The target was a DUF2442 domain-containing protein from Hyphomicrobiales, possibly a single domain of it: MKRPLHILTAEAVIPGVLKVVWSDGYEGIVDIRGLMKAGPVFKPLQDADYFRSVKVDAFGHSIYWGEEYAEDVDFGCDRLREMAEDQAALLAKAS

The starting binder was this nanobody, numbered sequentially along its chain: DVQLQASGGGSVQAGGSLRLSCVASQNISRFDYMGWYRQVPGSQRERVALIRGDYTFYAGSVEGRFTISRDNAKNSIYLQMNNLKPEDSAVYYCRANDILSYWGQGTQVTVSS

Predicted complex (target, then binder):
């Protein structure tokens, strides 16, 4: 069965901003600085070193921080891709 | 705000079958993925199965024996567990995810040899 879209890599570019590479070759920027202020669950990500420690699920289904399956913040692959494309579209319109 | 209710666990002899159910308090079409995980005391929780859109994933140890499925109308996912083995004994948890993970309470599966 053909494997669906999955995350290959995710890395912090600056605090609160990620560069993500998907299995189809797309590279996108995801800005979560707004979400980092959305509530207590996101506050640990405001620490730049902690944010930089972002990890990709072994099968590329999501990204997370801290211990696997212990953290509430876990961005699914398709949601993360939607965010990247939406944000890129907004920037294109603003230019 | 999302609540997940897992059920269907129990005791069964090796070679038997069980069907787990997980009902969400919200429309499950909102989630990026849902899945089943299991944990034996003293060990880390492990992924058993995951459903994302029309695609399913299984741990190698359960592939061919377990089937995950989704019923959007009932806001539910299921895990059909066939040919159960003693090493499948664990507490099983369901999970739903979009940008936050939501976990159900566990349901115990015990497989006797």
């Amino acid at each position: 069965m053909k494997r669906p879209l999955h995350i290959l890599t995710a890395e912090a570019v600056i605090p609160g901003v990620l560069k993500v590479v998907w299995s189809d070759g797309y590279e996108g920027i995801v800005d979560i600085r707004g979400l980092m202020k959305a509530g207590p669950v996101f506050k640990p990500l405001q620490d730049a070193d902690y944010f930089r420690s972002v990890k990709v699920d072994a099968f590329g289904h999501s990204i997370y921080w801290g211990e696997e399956y212990a953290e509430d913040v876990d961005f699914g692959c398709d949601r993360l891709r939607e965010m990247a494309e939406d944000q890129a579209a907004l920037l294109a319109k603003a230019s | 705000d999302v609540q997940l209710q897992a059920s269907g666990g129990g005791s069964v002899q090796a070679g038997g079958s069980l069907r787990l159910s997980c009902v969400a308090s919200q429309n499950i079409s909102r989630f990026d993925y849902m899945g089943w995980y299991r944990q034996v005391p003293g060990s880390q929780r492990e992924r058993v199965a995951l459903i994302r859109g029309d695609y399913t994933f299984y741990a190698g140890s359960v592939e061919g024996r377990f089937t995950i499925s989704r019923d959007n109308a009932k806001n539910s996912i299921y895990l059909q567990m066939n040919n159960l083995k003693p090493e499948d004994s664990a507490v099983y948890y369901c999970r739903a995810n979009d940008i936050l993970s939501y976990w159900g309470q566990g349901t115990q599966v015990t497989v006797s040899s």

At the site, the binder's CDR3 ran along target residues Asp72 to Gly76, CDR1 met the helix bearing target Asp78 and Arg79, and CDR2 faced target loops around Pro4 and His61. Every structure and outcome here came from a prediction model, so treat them as reasonable guesses rather than measurements.

## Round 1: Ile99Phe

We began in CDR3 with Ile99Phe. The isoleucine packed against target Leu35, Phe75 and Arg79. The target was predicted to associate less readily with this variant than with the starting design, our current lead. The ring reached target Met83 but left Leu35, suggesting a poorer fit to the pocket.

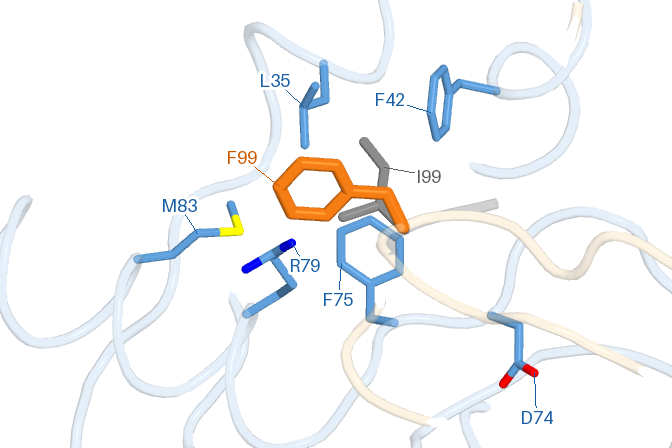
Ile99Phe near target Leu35, Phe75, Arg79 and Met83, with the old side chain gray, the new one orange and target residues blue. Each close-up shows one of several predicted models, with close polar atoms joined by dashes; only those that persist from model to model count as bonds in the text.

## Round 2: Asp98Leu

Next door came Asp98Leu, where only the backbone bonded to target Gly76. This replacement lowered the predicted affinity. That bond survived, but the binder's Ile99 lost target Leu35, so the cost may have been indirect.

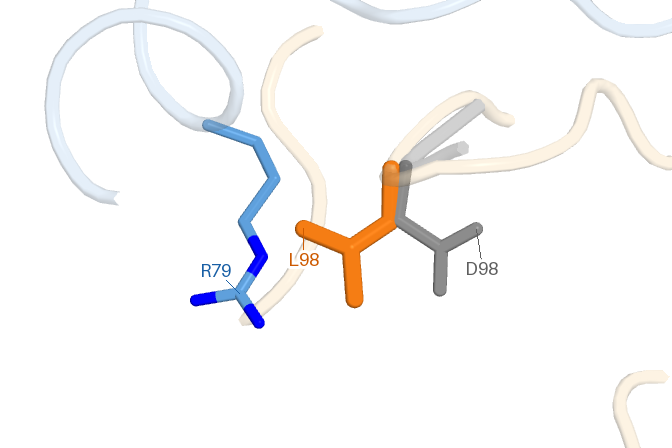
Asp98Leu with target Arg79.

## Round 3: Leu100Gln

Leu100Gln replaced a CDR3 side chain resting on target Val41, Phe42, Asp72 and Val73. The variant behaved as a weaker binder in the model. Glutamine kept only Val41 of these, and new hydrogen bonds from CDR3 to target Asp74 apparently could not repay the lost hydrophobic packing.

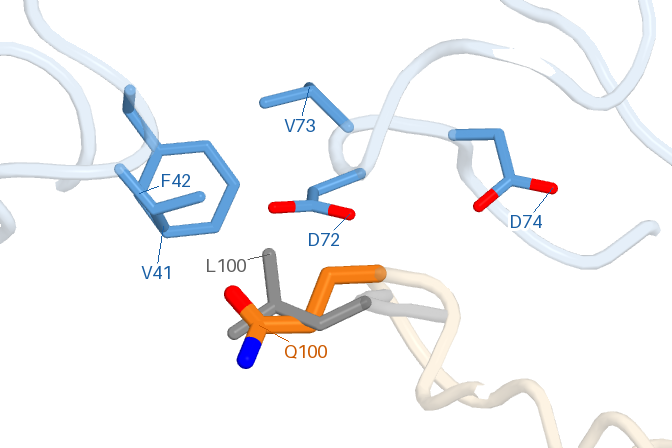
Leu100Gln among target Val41, Phe42, Asp72 and Val73.

## Round 4: Arg95Val

Arg95Val changed a CDR3 residue that formed a salt bridge with target Asp74. Predicted association fell far below the current lead's. The model could not place the binder reliably, and losing the charge pair was plausibly part of the reason.

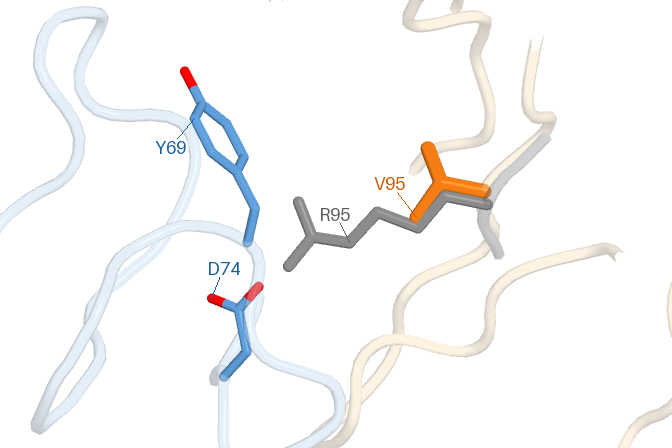
Arg95Val with target Tyr69 and Asp74.

## Round 5: Phe57Val

In CDR2, Phe57Val replaced a ring lying against target Pro4 and His61. Introduced into the binder, it reduced the computed affinity. Valine touched target Phe59 instead, presumably a poor trade for the original packing.

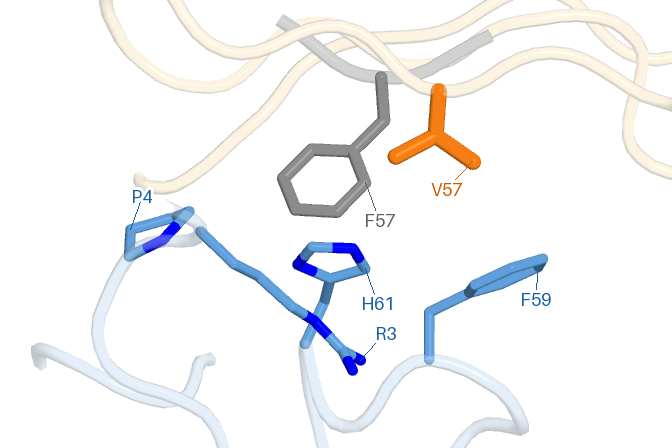
Phe57Val near target Pro4, Phe59 and His61.

## Round 6: Arg95Ala

Arg95Ala returned to the partner of target Asp74. The variant was modelled as a weaker binder. Alanine made no lasting contact, again suggesting that the salt bridge mattered. The contacts did not explain why valine had cost more.

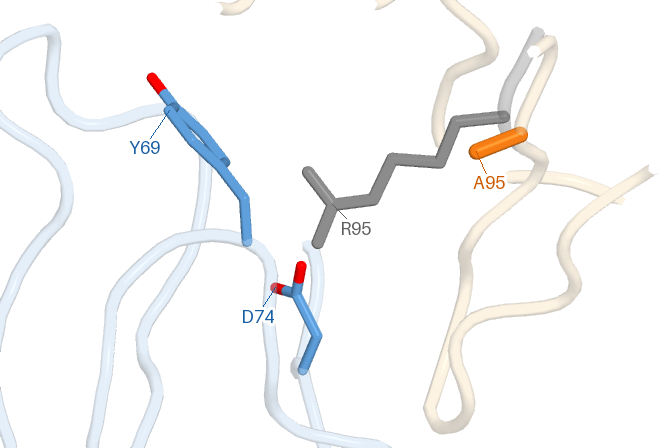
Arg95Ala with target Tyr69 and Asp74.

## Round 7: Arg52Trp and Leu100Val

Arg52Trp came with Leu100Val. The CDR2 arginine paired with target Asp78, hydrogen-bonded to His61 and the Leu5 backbone, and touched Cys77; the leucine covered the target's Val41 and Phe42 patch. The variant was predicted to associate less readily than the current lead. Tryptophan packed broadly and hydrogen-bonded to Asp78 but offered no charge, while valine reached only Val41. Either could have been responsible.

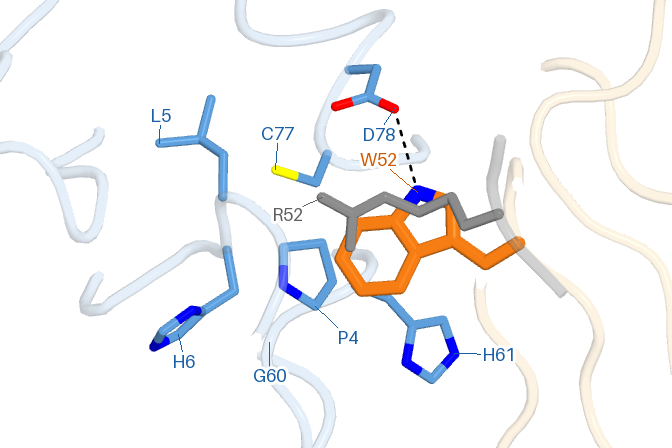
Arg52Trp near target Pro4, His6, His61, Cys77 and Asp78.

## Round 8: Arg52Tyr and Phe57Tyr

Arg52Tyr and Phe57Tyr altered the partner of target Asp78 and the ring on target Pro4 and His61. Together they cut the predicted affinity sharply. No reliable complex emerged. The missing salt bridge was a suspect, though the replacements could not be separated.

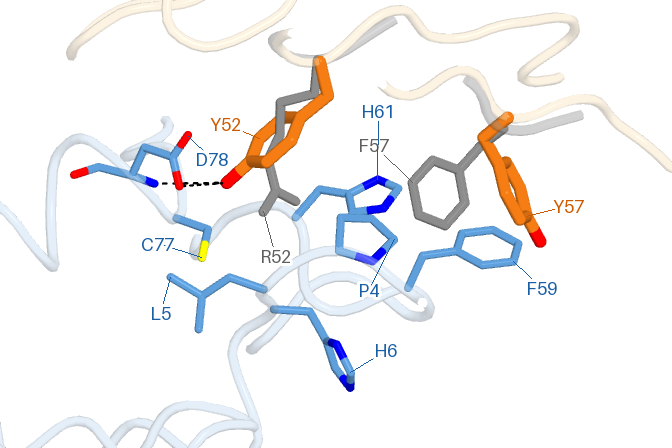
Arg52Tyr and Phe57Tyr near target Pro4, His61 and Asp78.

## Round 9: Phe57Trp and Ile99Leu

Phe57Trp accompanied Ile99Leu, changing the residues on target Pro4 and His61 and in the target's Leu35 pocket, respectively. The variant behaved as a poorer binder in the prediction. Leucine kept isoleucine's contacts, whereas tryptophan moved to target Phe59. That shift might have contributed.

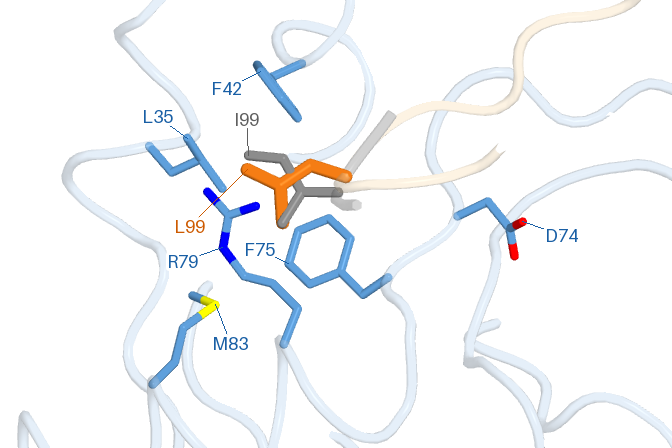
Ile99Leu among target Leu35, Phe75 and Arg79.

## Round 10: Asn97Arg

Asn97Arg replaced a CDR3 residue that touched target Asp74 and hydrogen-bonded to its backbone. The target was expected to associate less readily with this variant. Arginine gained a salt bridge to Asp74, but its backbone-directed bond moved to target Asp72, and the binder's Asp32 lost target Gly76. The longer side chain may have disturbed the fit.

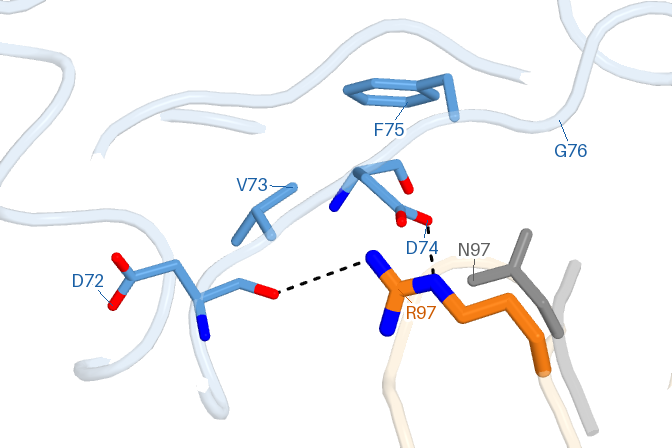
Asn97Arg beside target Asp72 to Gly76.

## Round 11: Ile99Leu

Ile99Leu now came alone, at the position touching target Leu35, Phe75 and Arg79. It gave a lower predicted affinity. Leucine retained those partners, so its own contacts offered no explanation, although the binder's Phe57 slipped off target Pro4.

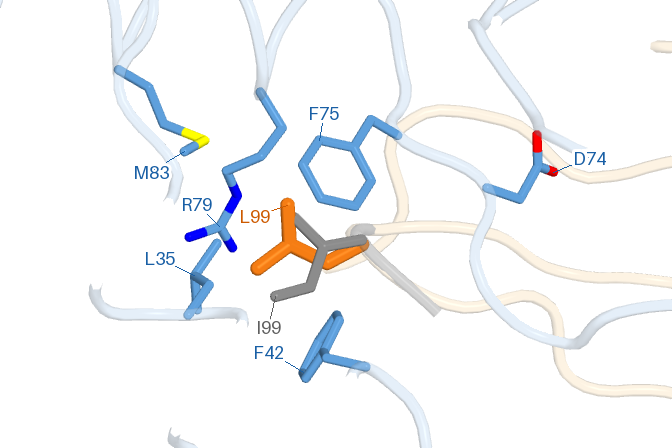
Ile99Leu among target Leu35, Phe75 and Arg79.

## Round 12: Asp32Val and Tyr55Trp

Asp32Val was combined with Tyr55Trp. In CDR1, the aspartate touched target Gly76 and bonded to the backbone of Asp78 and Arg79, close to Asp78's negative charge. In CDR2, the tyrosine touched target Pro4. The variant behaved as an improved binder in the model and became the current lead, carrying both replacements forward.

Valine packed on target Gly76, Asp78 and Arg79, while tryptophan spread over Pro4, Phe59 and His61. Relief of charge repulsion and broader aromatic packing were both plausible causes, but neither replacement was tested alone.

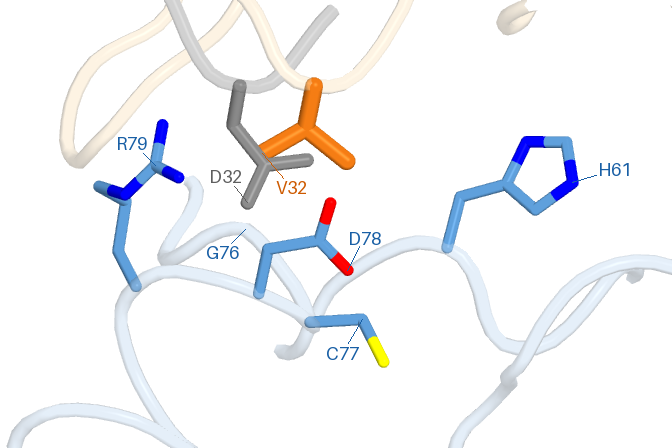
Asp32Val near target Gly76, Asp78 and Arg79.

## Round 13: Arg52Glu

Arg52Glu replaced the arginine that still paired with target Asp78 and touched Pro4, Leu5 and His61. The variant was predicted to associate far less readily than the current lead. The model found no dependable arrangement, probably because an attraction to Asp78 had become a repulsion.

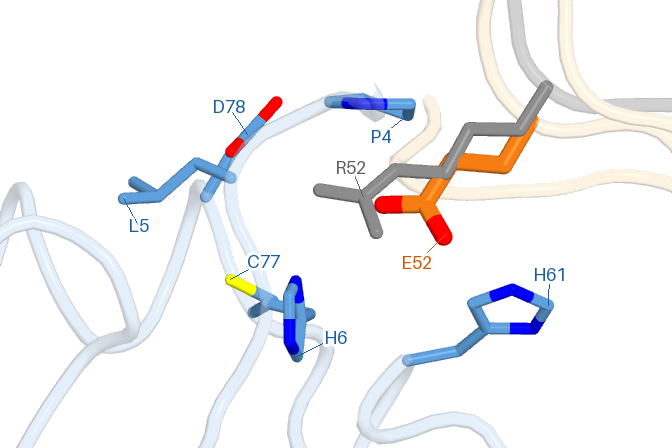
Arg52Glu near target Pro4, Leu5, His61 and Asp78.

## Round 14: Asp98Lys

Asp98Lys revisited the backbone link to target Gly76. Introduced into the current lead, it compromised the computed affinity. The link persisted, and the contacts left the result unexplained. As with leucine, an effect on loop shape or local charge was conceivable.

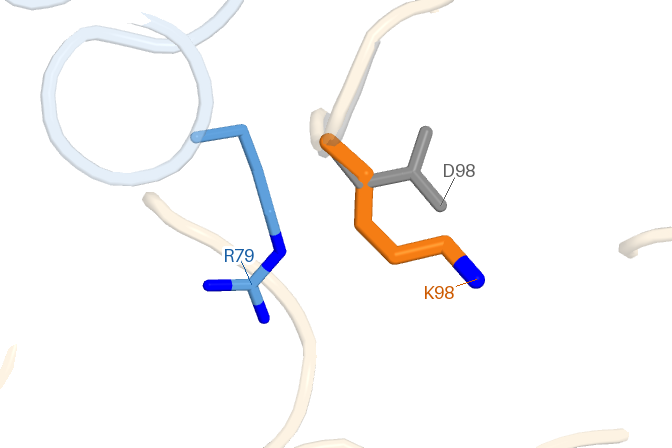
Asp98Lys with target Arg79.

## Round 15: Ser101Gly

Ser101Gly changed a CDR3 residue that touched target Asp74 and made a backbone bond to Asp72. The variant was modelled as a stronger binder and became the current lead. Glycine kept the backbone bond, while the binder's Tyr37 and Arg95 gained contacts with target Tyr69, and Trp55 reached target Arg3. Despite some lost polar contacts, removing the side chain perhaps let the surfaces settle together better.

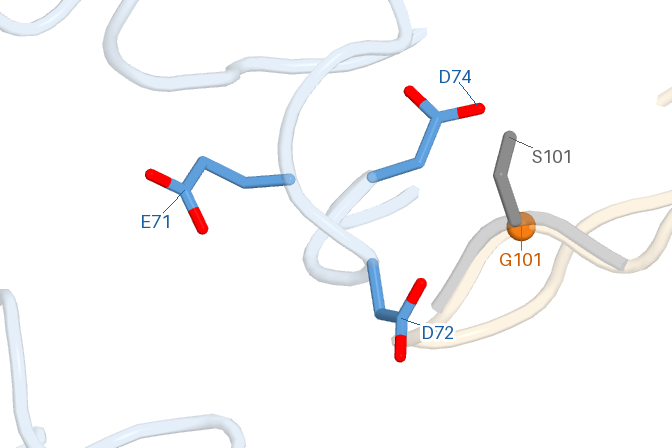
Ser101Gly near target Glu71, Asp72 and Asp74.

## Round 16: Leu50Pro and Ile99Val

Leu50Pro came with Ile99Val. In the current lead, the CDR2 leucine touched target Phe59, and the isoleucine touched target Phe42, Phe75 and Arg79. Predicted association dropped steeply. Valine preserved its contacts, whereas proline made no stable ones and may have distorted its strand. Still, valine could not be cleared, since leucine had also preserved contacts there and fared worse.

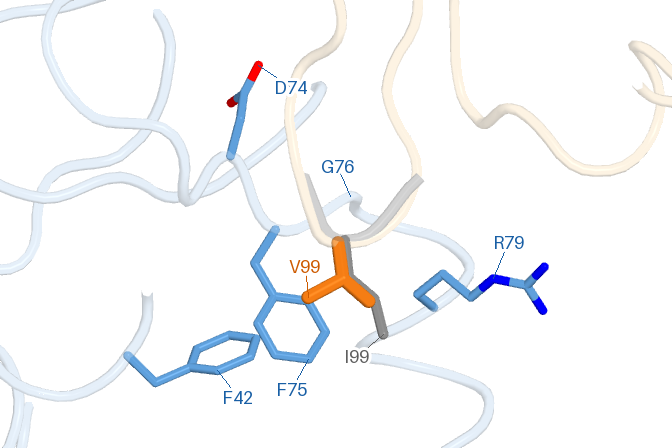
Ile99Val among target Phe42, Phe75 and Arg79.

## What the target wanted

The best design came from round 15 and carried Asp32Val, Tyr55Trp and Ser101Gly. It was predicted to bind far better than the start, with a confidently modelled interface.

Its sequence was: DVQLQASGGGSVQAGGSLRLSCVASQNISRFVYMGWYRQVPGSQRERVALIRGDWTFYAGSVEGRFTISRDNAKNSIYLQMNNLKPEDSAVYYCRANDILGYWGQGTQVTVSS

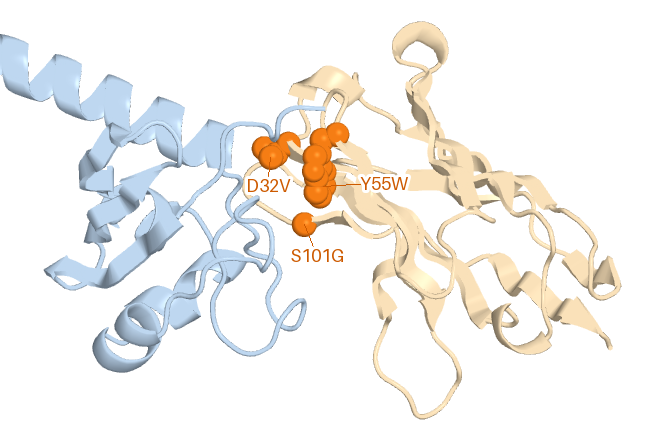
The whole final complex, with the target pale blue, the binder pale orange and side chains differing from the start as orange spheres.

The predictions favored binder arginines at 52 and 95, facing target Asp78 and Asp74. They favored a CDR3 bonded backbone to backbone along target Asp72 to Gly76, retaining Asn97 and Asp98, with Ile99 against target Phe75, Leu100 on target Val41 and Phe42, and glycine at 101. Elsewhere, they favored keeping the binder's Phe57 and, as a pair, a small hydrophobic residue at 32 beside target Asp78 with a broad aromatic at 55 over target Pro4, Phe59 and His61.

They argued against removing either arginine, reversing the charge at 52, adding one at 97, making 100 polar, reshaping 99 and, less certainly, putting proline at 50.